Design review of a minibinder against stage V sporulation protein G

Target, stage V sporulation protein G from Nitrospina sp.: MEITAIKIFPFEPGGLQKNLKAYAEITVDDALILKGIKIFEKENGGIFITYPAIQGKDQTFHDIVIPTNPNIKKQIRDAIVEVYKKTRK

Starting binder, 63 residues: NRNYSYRELYDMIYYIDFITMLAANGGKVSDEQKRRFDEAWAIINQYSDDEIDRAMDKGAAAQ

The two are predicted to dock like this:
């Protein structure tokens, strides 16, 4: 699996949204675009991303985009975070 | 660092996402939702990026 494109769409902060810094989209193997990835920045400058998920009963959450192993999941996160860091001001 | 399970951290991360998106789309965020958001955010900020990444991976699988 190869990430063949990454797009970062900066988000204007406000209120409860202030920690959401950007949306991301990735293209996988020049074949699929994964949309709806969110980039959050913690108060210490650390970064985490979220994949699209749905809320089930009793406020539990379930992925709808599922990397099939931890190495692939880390590959996606690291690639997005690297591009985000290079493009933020 | 607090002693939360990976599933609990996963659910906190996605609650943050859910409330953020609700607000971004012009939805109403109740006082209770904001309280839970603030609590989840404070907890998540205590964890390193690697711990959060591990929680995102293992918490989703820990049905």
């Amino acid at each position: 699996m190869e990430i063949t494109a990454i797009k970062i769409f900066p988000f204007e902060p406000g209120g409860l949204q202030k920690n959401l810094k950007a949306y991301a989209e990735i293209t996988v193997d020049d074949a699929l675009i994964l949309k709806g990835i969110k980039i959050f920045e913690k108060e210490n400058g650390g970064i985490f991303i979220t994949y699209p998920a749905i809320q089930g009963k009793d406020q539990t959450f379930h992925d709808i985009v599922i990397p099939t192993n931890p190495n692939i999941k880390k590959q996606i996160r690291d690639a997005i975070v690297e591009v985000y860091k290079k493009t933020r001001k | 660092n607090r002693n939360y399970s990976y599933r609990e951290l996963y659910d906190m991360i996605y609650y943050i996402d859910f409330i953020t998106m609700l607000a971004a789309n012009g939805g109403k965020v109740s006082d209770e939702q904001k309280r839970r958001f603030d609590e989840a955010w404070a907890i998540i900020n205590q964890y390193s990026d690697d711990e959060i990444d591990r929680a995102m991976d293992k918490g989703a699988a820990a049905q």

The site consists mostly of strands. Binder helix 1 crosses target Lys38, Phe40, Thr50, Phe61 and Asp63, helix 2 spans target Leu16 to Glu43, and helix 3 meets target Lys42, Phe48 and the helix carrying Lys73 and Arg77. All structures and binding outcomes here are computed, not measured. Each variant is built on and compared with the parent sequence, the best design up to that point.

1. On this prediction, W41H/D49W would weaken binding. Binder Trp41 lies against target Lys42 and Phe48 and hydrogen-bonds to Glu43, and histidine keeps none of this. Binder Trp49 touches a broad patch but forfeits the aspartate's salt bridges to target Lys42 and Arg77, so the added bulk apparently does not cover the losses.

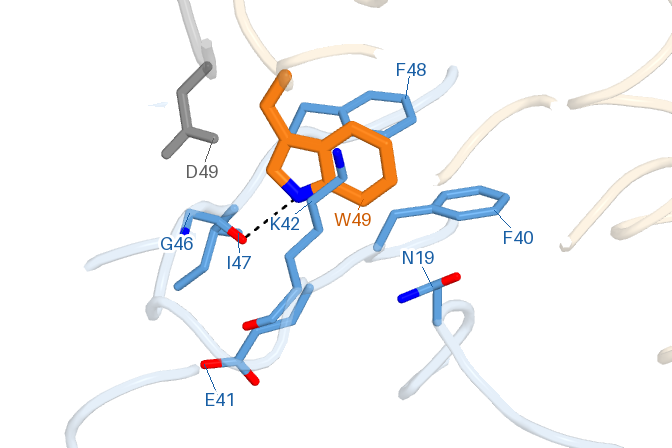
D49W beside target Phe40, Lys42 and Phe48, with the old side chain gray, the new one orange and target residues blue. Here and below, any dashes link polar atoms that lie close in one sampled model; the discussion ignores those that don't recur across predictions.

2. With A24R/F37L, predicted binding holds steady. Binder Arg24 reaches beyond alanine to target Phe11 and hydrogen-bonds to target Gln17 and Tyr23, while binder Leu37 keeps the phenylalanine's contact with target Leu16. The new bonds bring no net benefit, and the parent sequence stays.

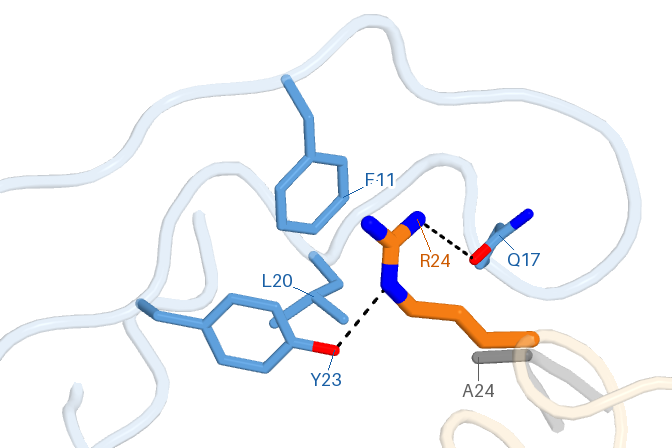
A24R with target Phe11, Gln17, Leu20 and Tyr23.

3. Modelled with Y10R/A60L, the binder performs like the parent sequence. Binder Arg10 gives up the tyrosine's contact with target Phe61 and hydrogen bonds to target Asp63, while binder Leu60 finds target Lys73. Loss and gain may cancel, and neither swap is kept.

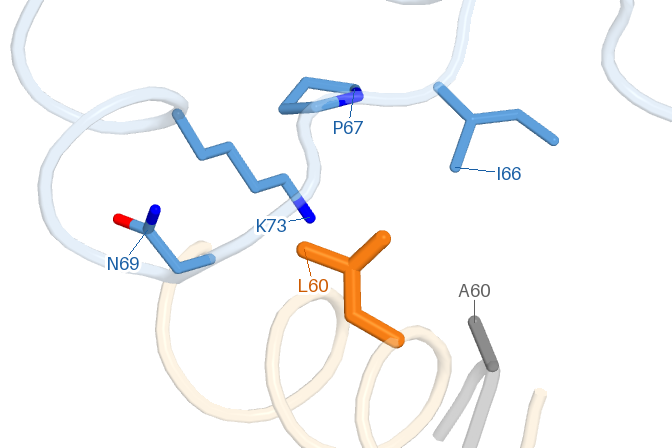
A60L near target Pro67, Asn69 and Lys73, with the old binder overlaid on the new pose.

4. The R7K/F18R variant is expected to bind more avidly than the parent sequence. Binder Lys7 drops a hydrogen bond to the backbone of target Phe61, and binder Arg18 rests against that residue as phenylalanine does. Binder Met21 and Leu22 now join it there, which may explain the gain. Both swaps carry forward.

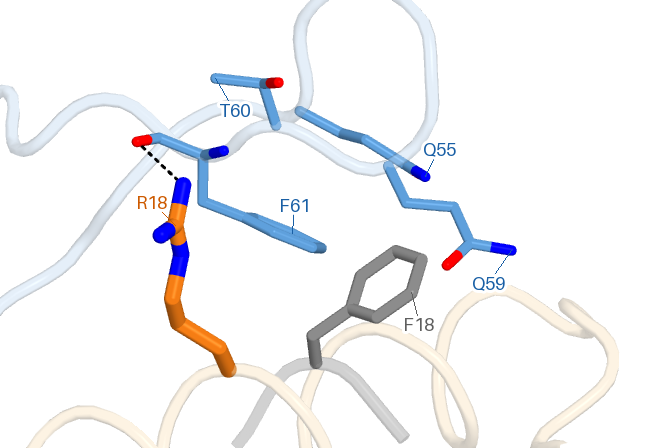
F18R with target Gln55, Gln59 and Phe61.

5. On this prediction, D49L/M56Y would make binding far weaker. Binder Leu49 cannot form the aspartate's salt bridge to target Lys42 and only grazes the surface. Binder Tyr56 engages target Lys73 more closely than methionine does, so the missing charge seems the likelier cause.

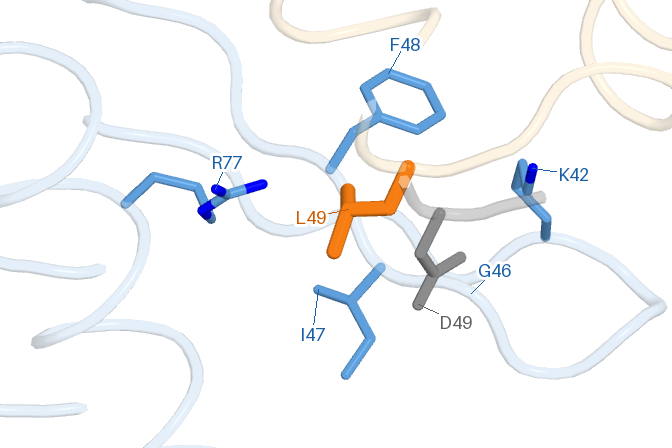
D49L with target Lys42, Gly46 and Arg77.

6. With A24R/A62L, predicted binding improves. Where alanine only brushes target Gln17, binder Arg24 again meets target Phe11 and hydrogen-bonds to target Gln17 and Tyr23. Binder position 62 stays off the interface. The contacts point to arginine, but it is not tested alone and brings no gain alongside F37L. Both swaps are kept.

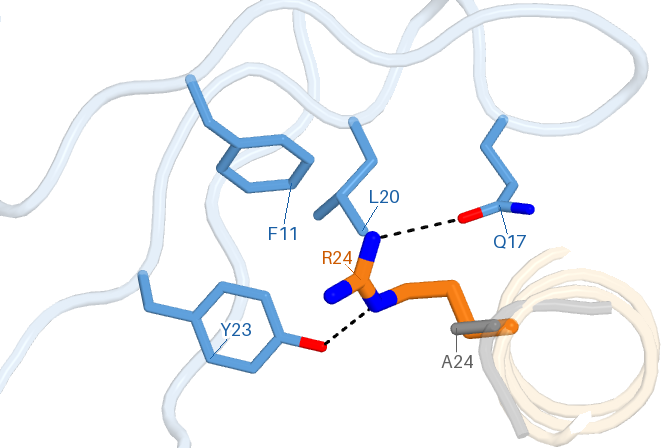
A24R among target Phe11, Gln17 and Tyr23.

7. Modelled with L22F/R24K/N45D, the binder underperforms the parent sequence. Binder Lys24 keeps the charge but loses the hydrogen bonds to target Gln17 and Tyr23, suggesting that this patch suits arginine's branched head. Binder Phe22 sits more loosely on target Gln59 than leucine, while binder Asp45 adds hydrogen bonds to target Asn44.

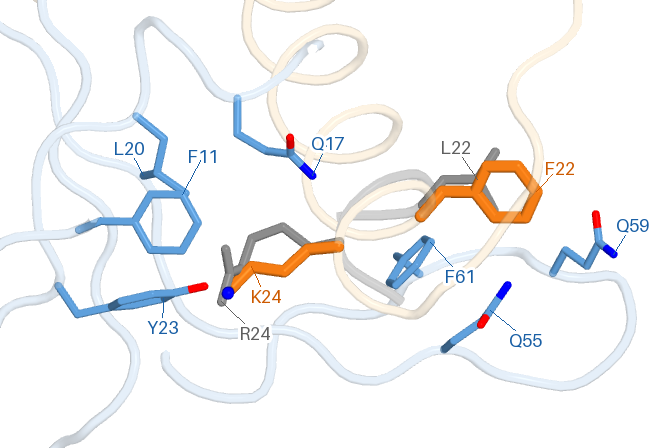
R24K/L22F with target Gln17, Tyr23, Gln59 and Phe61.

8. The M21E/K34A variant is expected to bind far less avidly. Binder Glu21 gains a salt bridge to target Lys38 and a hydrogen bond to target Tyr23, but abandons methionine's nonpolar contacts with target Ala53 and Phe61. Binder Ala34 no longer reaches target Leu16. The polar gains appear a poor trade for that packing.

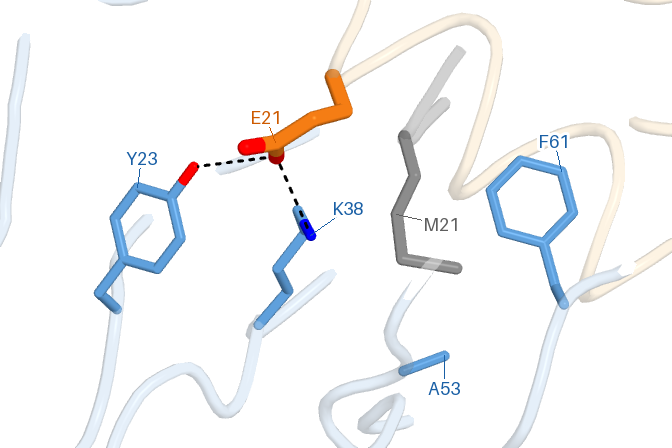
M21E with target Tyr23, Lys38, Ala53 and Phe61.

9. On this prediction, N45D/M56Q would leave binding about the same. Binder Asp45 retains the asparagine's hold on target Glu43 and bonds through its backbone to target Asn44. Binder Gln56 keeps a backbone bond to target Lys73 and adds a hydrogen bond to the backbone of target Ile49. The pair is tolerated but not adopted.

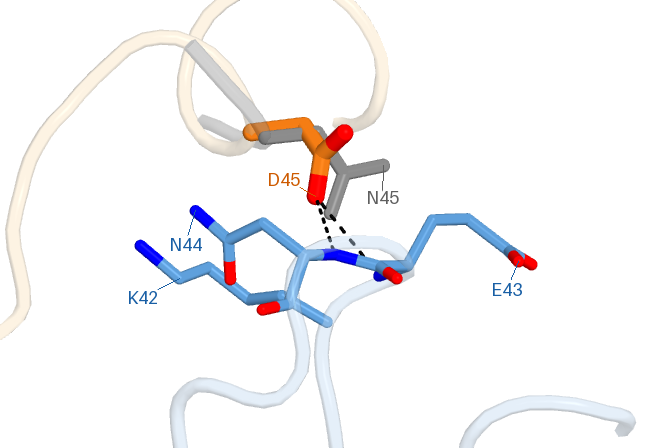
N45D with target Lys42, Glu43 and Asn44.

10. With N25M/F37Y/N45R, predicted binding deteriorates sharply. Binder Met25 loses the asparagine's hydrogen bond to target Gln55, and binder Tyr37 leaves target Leu16. Binder Arg45 exchanges a bond to the backbone of target Glu43 for a salt bridge with it. Any of these could contribute.

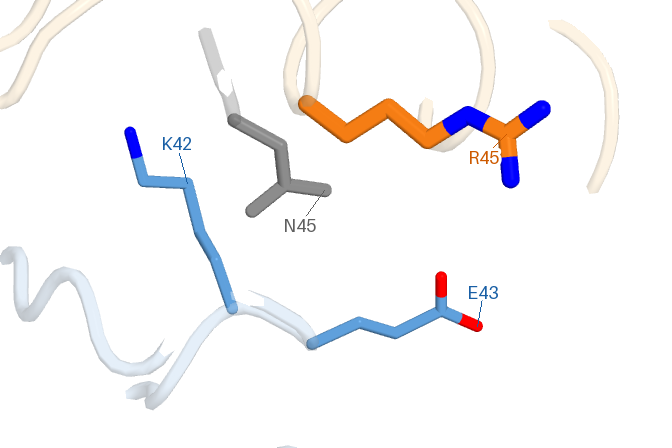
N45R with target Lys42 and Glu43.

11. Modelled with Y14R/G26E/D53Y, the binder outperforms the parent sequence. Binder Arg14 turns a glancing contact with target Asp63 into a salt bridge, as binder Arg18 loses its own bridge there. Binder Glu26 hydrogen-bonds to target Gln55 and Gln59, which glycine does not reach. Binder Tyr53 gives up a salt bridge to target Arg77 but still lies against it, adding contact with target Phe48 and a bond to the backbone of target Ile47. Each could help, and all carry forward.

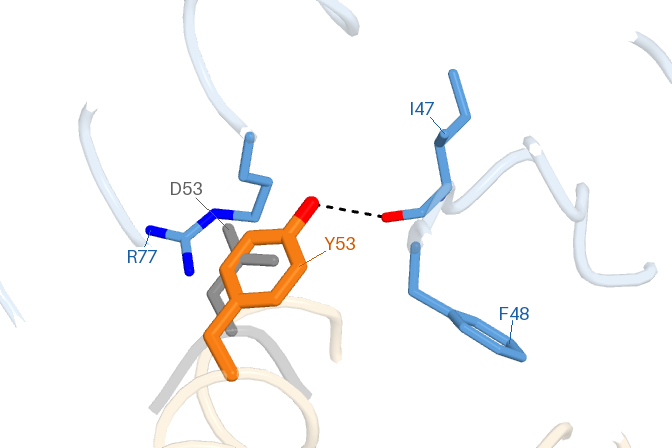
D53Y with target Ile47, Phe48 and Arg77.

12. The R18F/E26G/F37Y variant is expected to bind far less avidly. Binder Gly26 surrenders the bonds to target Gln55 and Gln59. Binder Phe18 still touches target Phe61, but binder Met21 slips off target Ala53 and Phe61. These losses plausibly outweigh a new bond from binder Tyr37 to the backbone of target Leu16.

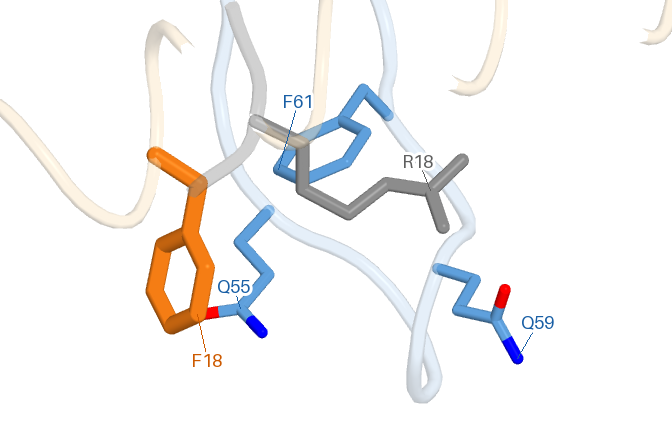
R18F with target Gln55, Gln59 and Phe61.

13. On this prediction, V29W/K34V/I44Q would make binding far weaker. Binder Trp29 keeps valine's contact with target Leu16, whereas binder Val34 loses the lysine's. Binder Gln44 replaces packing against target Lys42 with a hydrogen bond. Thinner nonpolar contact along helix 2 is one possible cause.

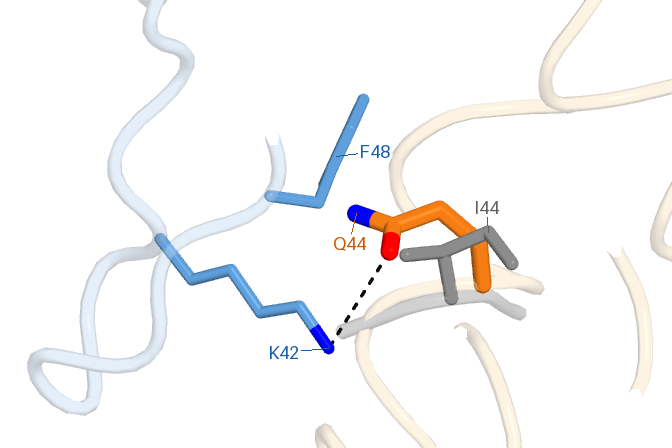
I44Q with target Lys42 and Phe48.

14. With R14K/I16R/N25S, predicted binding deteriorates severely. In the parent sequence, binder Arg14 pairs with target Asp63, binder Ile16 rests on target Phe40, and binder Asn25 hydrogen-bonds to target Gln55. The variant cannot be placed reliably, so its contacts offer no explanation, though a charge beside target Phe40 may be costly.

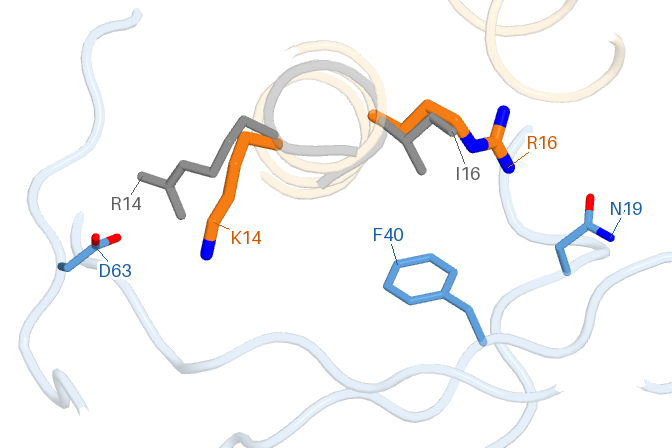
R14K/I16R near target Asn19, Phe40 and Asp63, with the variant overlaid on the parent's pose.

15. Modelled with D17E/D57Y, the binder falls far short of the parent sequence. Binder Glu17 keeps the aspartate's salt bridge to target Lys38 and hydrogen bond to target Thr50, while binder position 57 moves from target Pro70 to Lys73. Binder Met21 loses target Ala53 and Phe61, perhaps because the longer acid displaces helix 1.

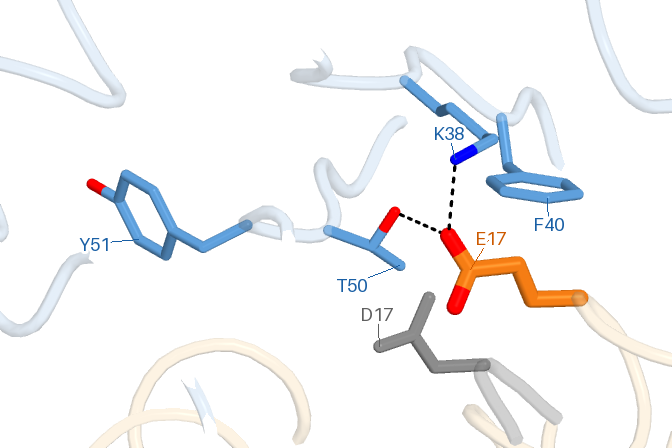
D17E with target Lys38, Phe40 and Thr50.

16. The D17Q/N45Q/D57E variant is expected to bind far less avidly. Binder Gln17 still bonds to target Thr50 but, being neutral, loses the salt bridge to target Lys38. Binder Gln45 keeps the bond to target Glu43 and binder Glu57 stays on target Pro70, leaving position 17 the main suspect.

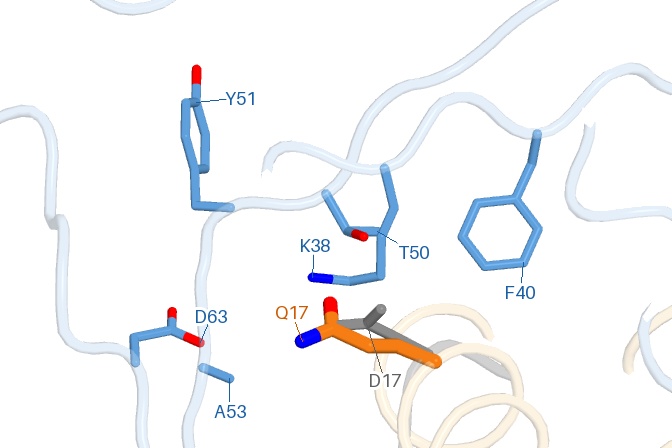
D17Q with target Lys38, Thr50 and Ala53.

17. On this prediction, I19Q/M56L would make binding far weaker. Binder position 19 only skims target Leu16 with either side chain. Binder Leu56 meets target Phe48 and loses the backbone bond to target Lys73, while binder Glu26 and Gln33 lose their bonds to target Gln59. The local changes do not readily explain so large a drop.

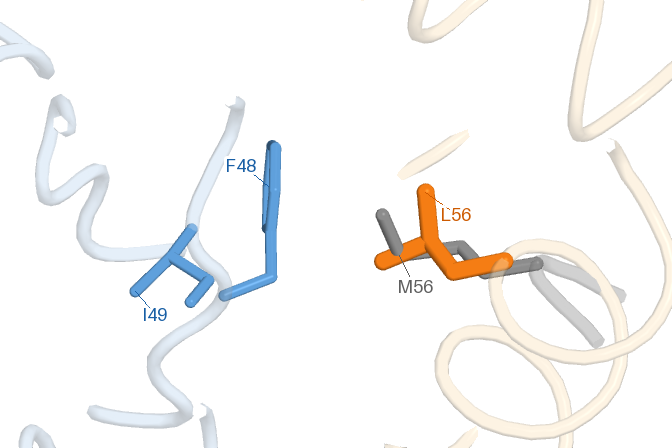
M56L with target Phe48 and Ile49.

18. With D17E/L22M, predicted binding deteriorates sharply. Binder Glu17 again preserves the links to target Lys38 and Thr50, and binder Met21 again leaves target Ala53. Binder Met22 loses leucine's contacts with target Gln59 and Phe61. The repetition suggests that length matters at position 17, though L22M may share the blame.

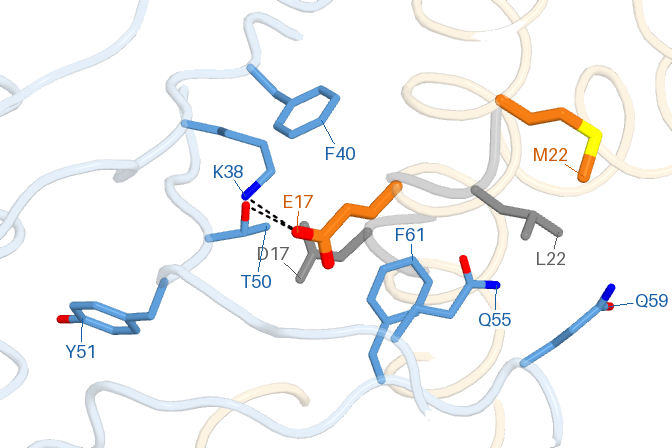
D17E/L22M with target Lys38, Thr50, Gln59 and Phe61.

19. Modelled with T20V/M21A, the binder underperforms the parent sequence. Binder Val20 keeps threonine's contact with target Phe40 and adds target Gln17 and Lys38. Binder Ala21 still touches target Phe61 but no longer reaches target Lys38 or Ala53, so methionine's length is probably missed.

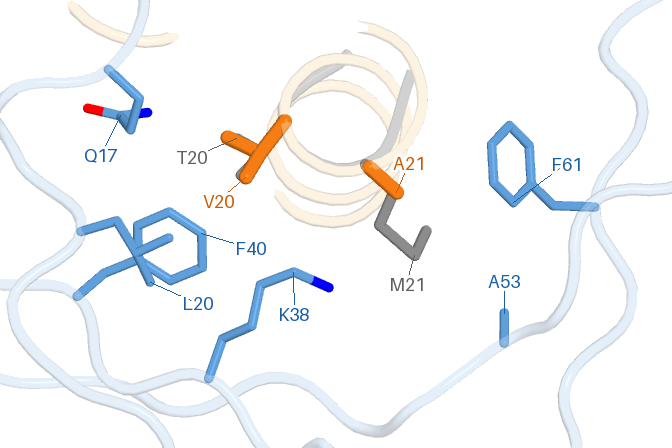
T20V/M21A with target Lys38, Phe40, Ala53 and Phe61.

The best design is variant 11, which carries R7K/Y14R/F18R/A24R/G26E/D53Y/A62L. It is predicted to bind far better than the starting binder, with a confidently modelled interface.

Final sequence: NRNYSYKELYDMIRYIDRITMLARNEGKVSDEQKRRFDEAWAIINQYSDDEIYRAMDKGAALQ

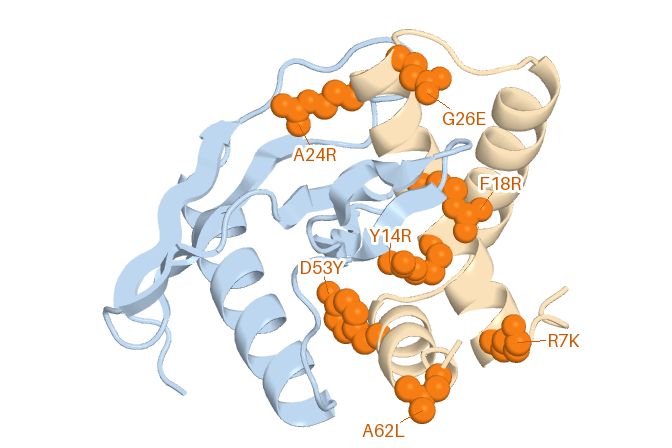
The final complex, with the target pale blue, the binder pale orange and side chains that differ from the start as orange spheres.

Because swaps always come in groups, the preferences at single positions are inferences. On binder helix 1, the predictions favor a short acid, Asp17, against target Lys38 and Thr50, and a long nonpolar side chain, Met21, across target Lys38, Ala53 and Phe61. Binder Arg18 and Leu22 also cover target Phe61, and binder Ile16 covers target Phe40. Around this core they favor polar side chains with matching partners: binder Arg14 for target Asp63, binder Arg24 for target Tyr23, and binder Asn25 and Glu26 for the target's Gln55 and Gln59 patch.

On the other helices, they favor aromatic binder Trp41 and Tyr53 against target Phe48, acidic binder Asp49 beside target Lys42, and binder Lys34 and Phe37 reaching target Leu16. In the binder, the predictions argue against lengthening or neutralizing Asp17, shrinking or charging Met21, shortening Lys34, placing tyrosine at 37 or making position 49 hydrophobic. A new hydrogen bond or salt bridge appears a poor bargain when it costs the packing around target Ala53 and Phe61.